Our target is the Spo0E family sporulation regulatory protein-aspartic acid phosphatase from the Bacillus cereus group.

Here is its sequence: MEMENLQKLIEEKKQELIKLVEKYGFTHKQVLYLSQDIDMLVNLYIIIKVNEITVHIGVVPHHYQANKTKYPLK

And here is the minibinder we start from: SNKKRVIKFFLEFLEELIKAMEKNGVDPSIPKKMRKEFEEDDSIDPRDALKGAIAFFRAIALDNPELQKLVVEGITKVREVIEEE

Predicted starting complex, target first:
């Protein structure tokens, strides 16, 4: 259920950004802070989507690979 | 200075993006507002404007391959022009 709720939250934040940009323009600090929040949500969406695809086709998730130490060959 | 050159490439990206957003039924008000601000206010730094808008561009590209292609290509070009100085 995480993807539907995340998609809805991203859409809500996009609409908030539209309103802030209309009031303040693209360079105002409130626009920048909301943009950073949206960017974090978009990153999370992409990570979940990639991980979901990876598990279905049998590829090890990226974070699981990072826990492996330096093997292959020396 | 290359500010005017950066804005030129940014405006070209925005025109293509607006057309694709309208074709896909996505509200184009953000890129239209950015175009208007670049055209009306010579003091806007395109680097700062990009920071304010980039997450929105990435968000509208989620699960839309046409928009994703335009966003990736357009932002890459704008960043390359920014870094030429």
């Amino acid at each position: 259920m995480e993807m539907e709720n995340l998609q809805k939250l991203i859409e809500e934040k996009k609409q908030e950004l539209i309103k802030l940009v209309e009031k303040y323009g693209f360079t105002h600090k409130q626009v920048l802070y909301l943009s950073q929040d949206i960017d974090m949500l978009v990153n999370l969406y992409i990570i979940i989507k990639v991980n979901e695809i990876t598990v279905h086709i049998g590829v090890v998730p990226h974070h699981y690979q990072a826990n492996k130490t330096k093997y292959p060959l020396k | 200075s290359n500010k005017k050159r950066v804005i030129k490439f940014f405006l070209e990206f925005l025109e293509e993006l607006i057309k694709a957003m309208e074709k896909n039924g996505v509200d184009p008000s953000i890129p239209k507002k950015m175009r208007k601000e670049f055209e009306e206010d010579d003091s806007i730094d395109p680097r700062d404007a990009l920071k304010g808008a980039i997450a929105f561009f990435r968000a509208i590209a989620l699960d839309n391959p046409e928009l994703q292609k335009l966003v990736v290509e357009g932002i890459t070009k704008v960043r390359e022009v920014i870094e030429e100085e």

Every structure and every change in binding that follows is computed by a model, and none is measured.

## Mutant 1: M34L and G52T

We begin with two mutations. M34, in the binder's second helix, rests against target F26, while G52, in its third, makes a backbone hydrogen bond to target S35. If M34L and G52T are made, the binder is predicted to bind far worse, so the starting sequence remains our working design.

L34 still meets target F26. T52 hydrogen-bonds to that residue's backbone and presses on target F26, V31 and S35, but its binder neighbours K51 and A53 lose their contacts. Perhaps the added bulk props the helix away from the target.

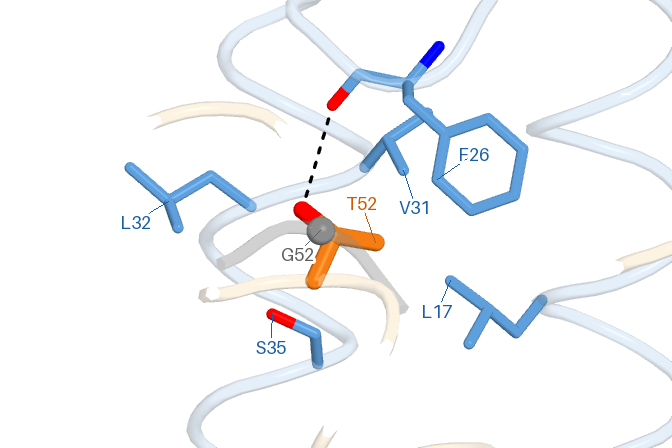
G52T, with the old residue in gray, the new one in orange, and target L17, F26, V31, L32 and S35 in blue. The close-ups each come from a single predicted structure, whose polar contacts are dashed; a bond that most other predictions lack is treated as absent in the text.

## Mutant 2: M34L and I54K

Now M34L, next to target F26, comes with I54K in helix 3, where the isoleucine only grazes target S35. The predicted effect on affinity is beneficial, and both mutations enter the working design.

L34 keeps the methionine's contact, K54 forms a salt bridge with target D39, and binder K33 gains contact with target E22. Pairing a lysine with an acid is a plausible source of the gain, though neither mutation is tested alone.

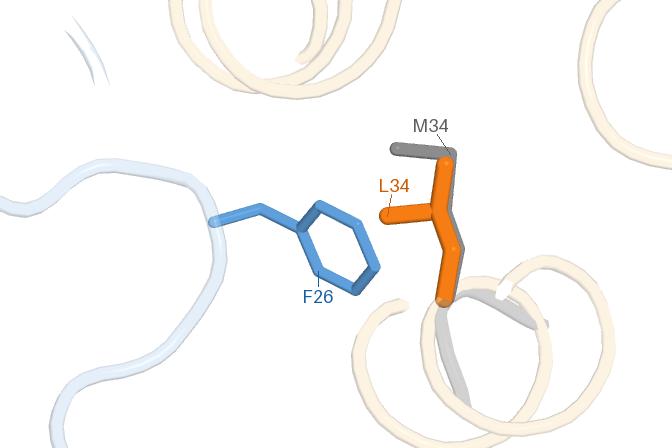
M34L beside target F26, with the old binder laid onto the new pose.

## Mutant 3: A53L and A55V

Two alanines in helix 3 grow larger: A53, against target F26, and A55, against target S35, I38 and D39. Next to the working design, the A53L and A55V mutant is expected to bind far worse, and we leave it behind.

The model cannot place this binder reliably, so we have no new contacts to read. One or both sites may simply lack room for a branched side chain.

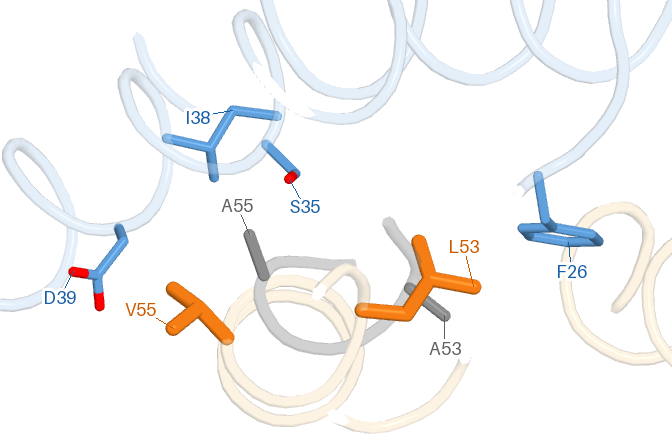
A55V and A53L with target F26, S35, I38 and D39.

## Mutant 4: K33R and R58F

Binder K33, in helix 2, lies against target V21, E22 and F26. Binder R58, in helix 3, has a salt bridge to target D39, a hydrogen bond to target N43 and contact with target V42. With K33R and R58F, the model has this binder holding on much more loosely. We keep neither.

R33 adds hydrogen bonds to the target backbone, but F58 hardly reaches target V42, and binder K54 loses its salt bridge too. Leaving target D39 without these positive partners probably outweighs anything gained.

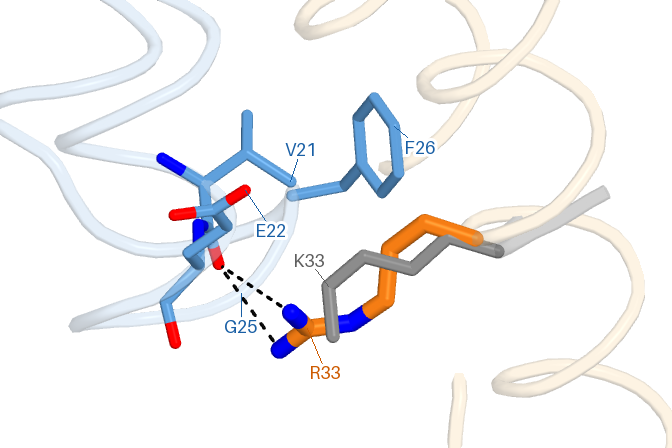
K33R with target V21, E22, G25 and F26.

## Mutant 5: A49I and A53D

In helix 3, A49 just brushes target F26 and T27, and A53 sits against the same phenylalanine. Under A49I and A53D, predicted binding is severely impaired, so the working design stands.

No dependable bound structure emerges. Burying an aspartate beside an aromatic ring would be costly, and both replacements of A53 have now accompanied large losses, but each came with a second mutation that could be responsible.

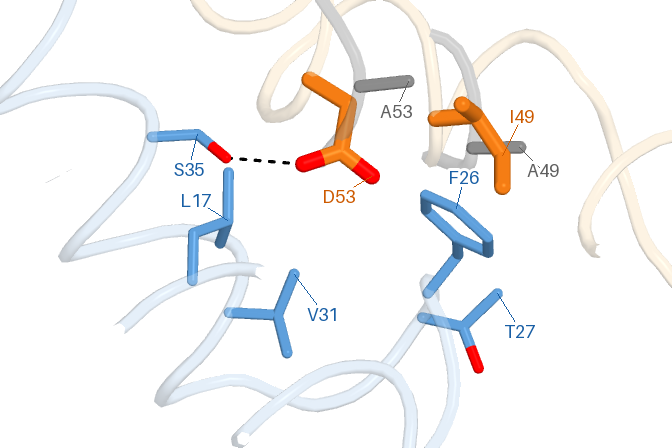
A53D and A49I among target L17, F26, T27, V31 and S35.

## Mutant 6: I30V

Next is I30V, which trims a helix 2 residue touching target I18, V21 and F26. Here the computed result is that binding holds, and we stay with isoleucine.

Valine gives up target V21 but keeps the other partners, while binder E37 gains a hydrogen bond to the backbone of target F26. A slightly smaller hydrophobic side chain seems sufficient.

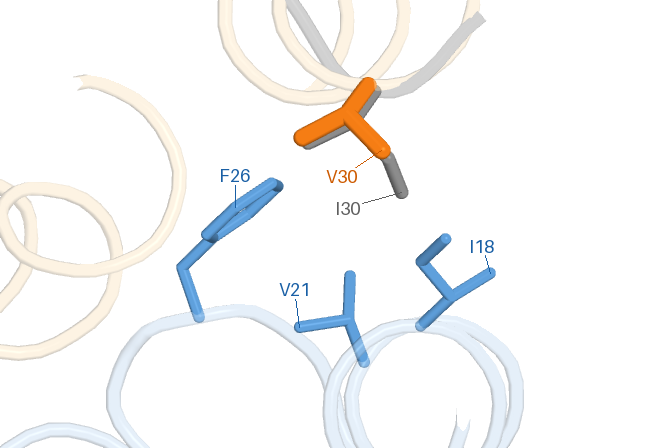
I30V with target I18, V21 and F26.

## Mutant 7: I30S and E37Y

That same I30, on target I18, V21 and F26, now changes along with E37, which also meets target F26 from helix 2. If we make I30S and E37Y, the binder is expected to bind far worse, and neither is carried forward.

How this mutant sits on the target is uncertain. Serine may be too small and polar for a patch that accepts valine, or tyrosine may crowd the target's loop.

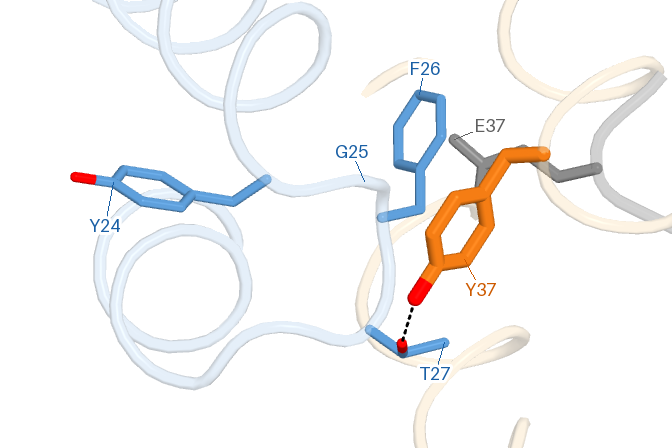
E37Y with target Y24, G25, F26 and T27.

## Mutant 8: K51P and P65K

Binder K51, in helix 3, hydrogen-bonds through its backbone to target S35, while P65, in helix 4, has no lasting target contact. The modelled effect of K51P and P65K on affinity is detrimental, so we drop them.

P51 touches target L32, but neither it nor binder G52 bonds to target S35, and binder K33 and E37 no longer lie against target F26. Proline restricts the backbone and lacks an amide hydrogen, so it may distort this stretch of helix.

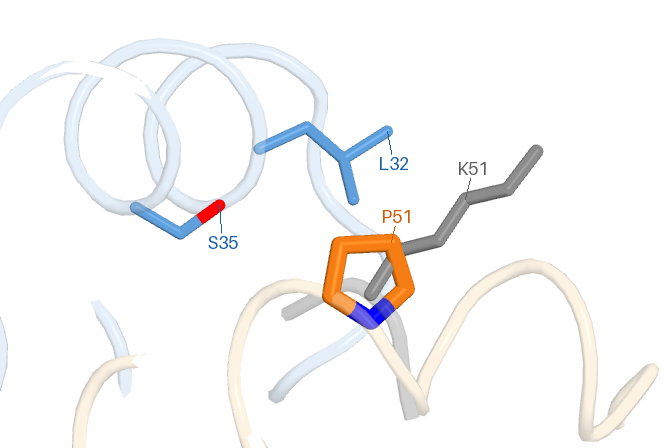
K51P with target L32 and S35.

## Mutant 9: A55G

A55G removes the methyl group from the helix 3 alanine facing target S35, I38 and D39. Compared with the working design, this mutant is predicted to bind better, and we carry it forward.

G55 makes a backbone hydrogen bond to target S35. Binder K54 and R58 both settle against target D39, and R58 also bonds to its backbone. Glycine usually costs a helix some stability, but here it apparently permits a closer approach, which would also fit the loss with the valine-containing mutant.

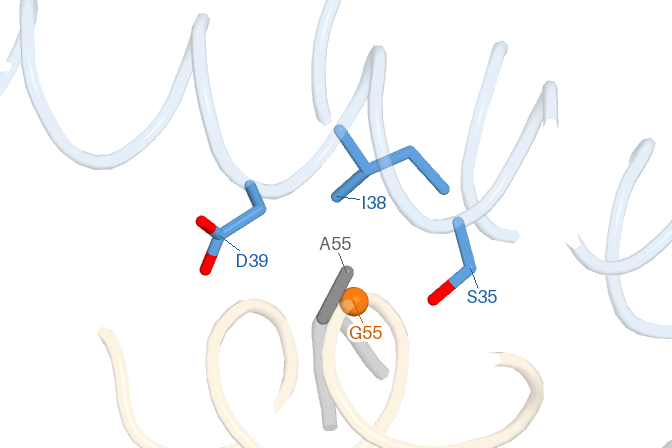
A55G with target S35, I38 and D39.

## Mutant 10: G52T

G52T now appears alone, replacing the helix 3 glycine whose backbone bonds to target S35. On this binder, it gives looser predicted binding, so glycine stays.

T52 keeps that bond and reaches target F26, V31 and L32. Yet binder D48 leaves target T27, K51 loses its bond to target S35, and K54 lies less closely against target D39. The side chain seems to gain its contacts at the expense of the helix around it.

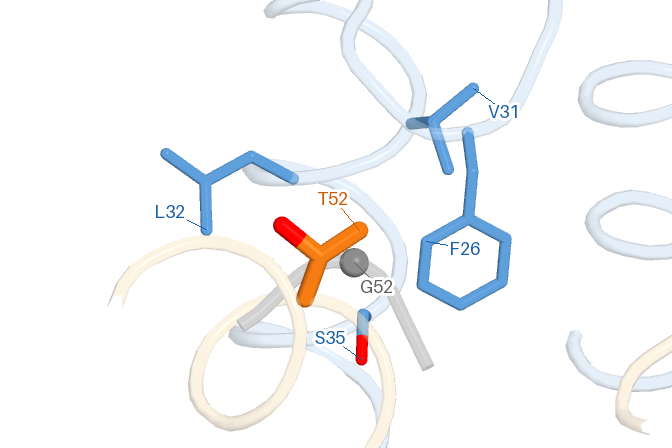
G52T with target F26, V31, L32 and S35.

## Mutant 11: D48K and F56L

Still in helix 3, D48 touches target T27, and F56 lies on target K14 and I18. Under D48K and F56L, modelled binding is improved, and both join the working design.

K48 keeps target T27 and extends to target L32, while L56 meets target K14, L17 and I18. Leucine may fit this largely hydrophobic surface better than a rigid ring, and lysine offers more reach than aspartate, but we cannot divide the credit.

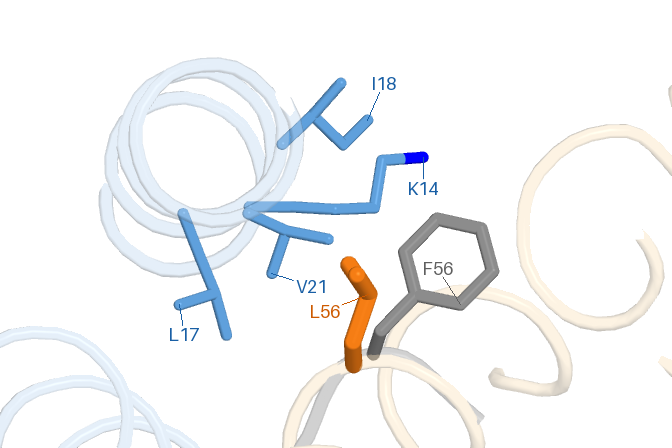
F56L with target K14, L17, I18 and V21.

## Mutant 12: K51I and I75V

Consider K51I, at the helix 3 residue whose backbone bonds to target S35, with I75V, at a helix 4 site lacking steady target contact. The prediction is that binding holds, and the working design is unchanged.

I51 retains the bond and adds contact with target L32 and Q36, to no evident benefit. Set beside the proline mutant, this suggests that the backbone matters more here than the side chain.

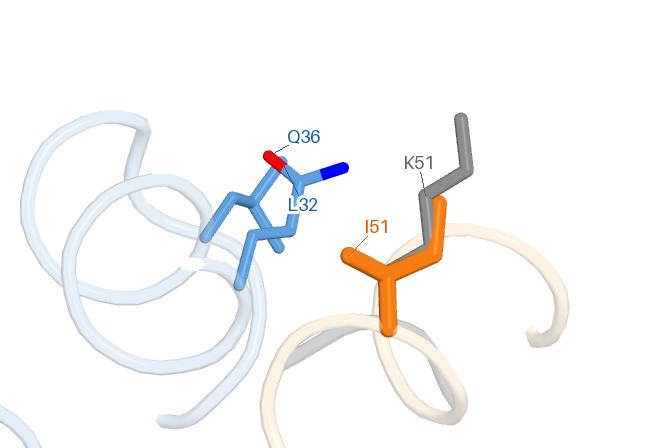
K51I with target L32 and Q36.

## Mutant 13: K48E

K48E reverses the charge of the helix 3 residue lying on target T27 and L32. If it is made, the binder is expected to bind about equally well, and we retain lysine.

E48 touches only target T27. Neither the charge nor the reach to target L32 looks important, which points indirectly to F56L as the more useful half of that earlier pair.

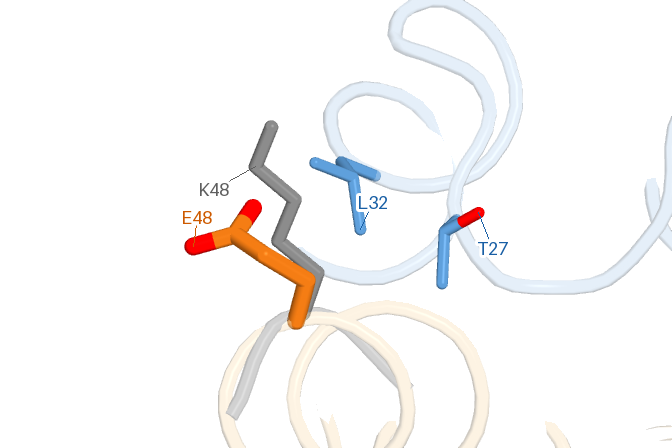
K48E with target T27 and L32.

## Mutant 14: K54F and A59V

In helix 3, K54 is salt-bridged to target D39, and A59 rests on target K14. The computed effect of K54F and A59V on affinity is strongly detrimental, so both are discarded.

F54 touches target D39 but cannot pair with its charge. V59 additionally reaches target I10, while binder R58 loses part of its hold on target D39, and binder I30 leaves target I18. The missing salt bridge is a likely cost, and valine's bulk may also shift the helix.

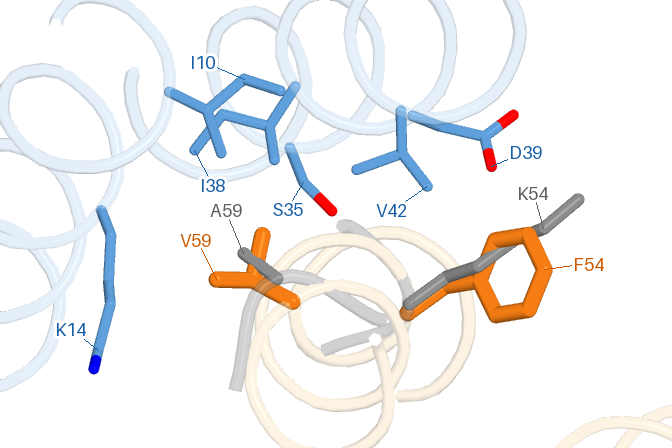
A59V and K54F with target I10, K14, S35, I38, D39 and V42.

## Mutant 15: D63Q and P65A

Binder D63, in the loop after helix 3, hydrogen-bonds to target Q7 and Y45, leans on that tyrosine and forms a salt bridge with target K49. Binder P65, in helix 4, has no steady partner. Under D63Q and P65A, predicted binding is preserved, and we adopt neither.

Q63 keeps only the hydrogen bond to target Y45. The lost interactions may be worth little because water competes for them, but the contacts alone don't explain this tolerance.

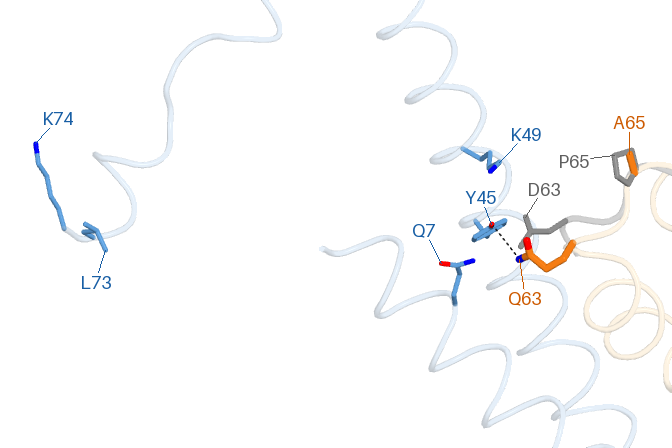
D63Q and P65A with target Q7, Y45, K49, L73 and K74.

## Mutant 16: K51R and N64D

Now take K51R, where helix 3 makes a backbone bond to target S35, and N64D, at a binder loop position with no persistent target contact. In the model, binding holds, so the working design stays.

R51 keeps the bond and touches target L32, while binder R58 loses its bond to the backbone of target D39. Again, position 51 seems accommodating as long as its backbone interaction survives.

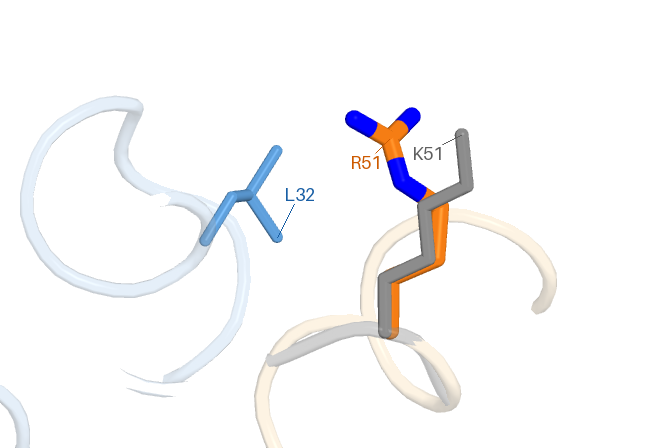
K51R beside target L32.

## Mutant 17: K33L

Back in helix 2, K33 lies across target V21, E22 and F26. If K33L is made, the binder is predicted to bind about as well, and we keep lysine.

L33 still touches target E22 and F26. The lysine probably contributes through its hydrocarbon portion more than its charge, and leucine can supply something similar.

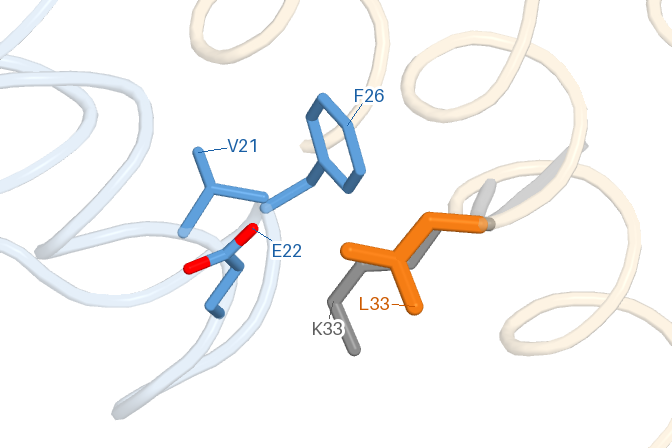
K33L with target V21, E22 and F26.

## Mutant 18: N24H

N24 sits in the binder's first helix and makes no consistent contact with the target. Essentially no effect on affinity is expected from N24H, and it is not carried forward.

Histidine finds no steady partner either, as we might anticipate away from the interface.

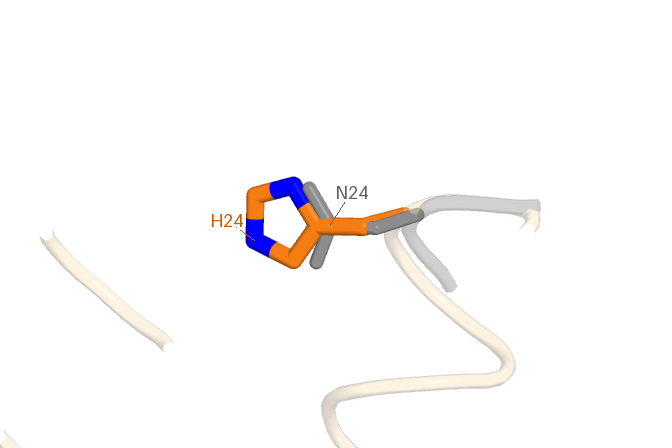
N24H, with no target residue close enough to be drawn.

## Mutant 19: G52P and R58E

In helix 3, G52 bonds through its backbone to target S35, and R58 engages target D39, V42 and N43. Next to the working design, the G52P and R58E mutant is predicted to bind far worse, and we set it aside.

P52 touches target F26, V31 and L32, but binder positions 51 and 52 both lose their bonds to target S35. E58 puts a negative charge beside target D39. Backbone disruption and charge repulsion could each contribute.

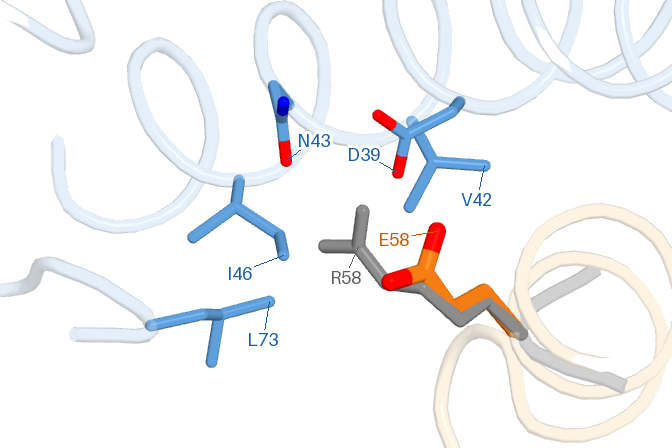
R58E with target D39, V42, N43, I46 and L73.

## The resulting design

The best design overall carries M34L, D48K, I54K, A55G and F56L. It is predicted to bind far better than our starting point, and its interface is modelled with confidence.

Here is its sequence: SNKKRVIKFFLEFLEELIKAMEKNGVDPSIPKKLRKEFEEDDSIDPRKALKGAKGLFRAIALDNPELQKLVVEGITKVREVIEEE

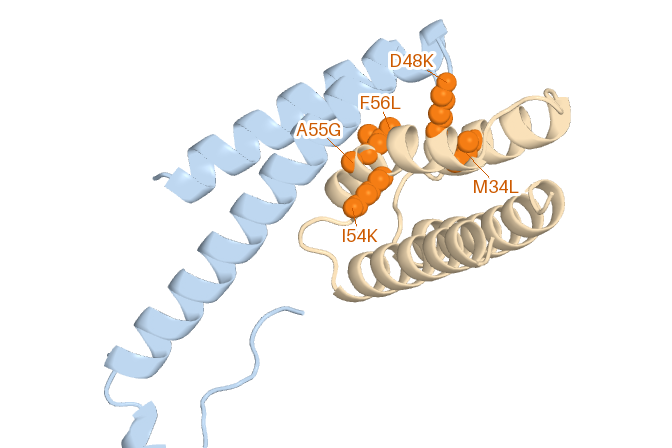
The whole final complex, with the target in pale blue, the binder in pale orange and the side chains that differ from the start as orange spheres.

So what does this target want? The predictions favor a binder whose third helix lies close against target S35, with glycines at 52 and 55 and backbone hydrogen bonds from those positions and 51. They favor positive side chains around target D39, here binder K54 and R58. They also favor modest hydrophobic groups: leucine at 56 against target K14, L17 and I18, and isoleucine or valine at 30 against target I18 and F26. Binder K33, L34, E37 and A53 complete the surroundings of that phenylalanine. Binder positions 33, 48 and 63 appear more forgiving, as does 51 apart from proline.

The predictions argue against threonine at binder position 52. With less certainty, because the mutations came in pairs, they also discourage proline at 51 or 52, larger residues at 53, 55 or 59, serine at 30 with tyrosine at 37, and giving up the positive charge at 54 or 58. On this surface, they favor letting the helix sit close and giving the target's aspartate positively charged partners.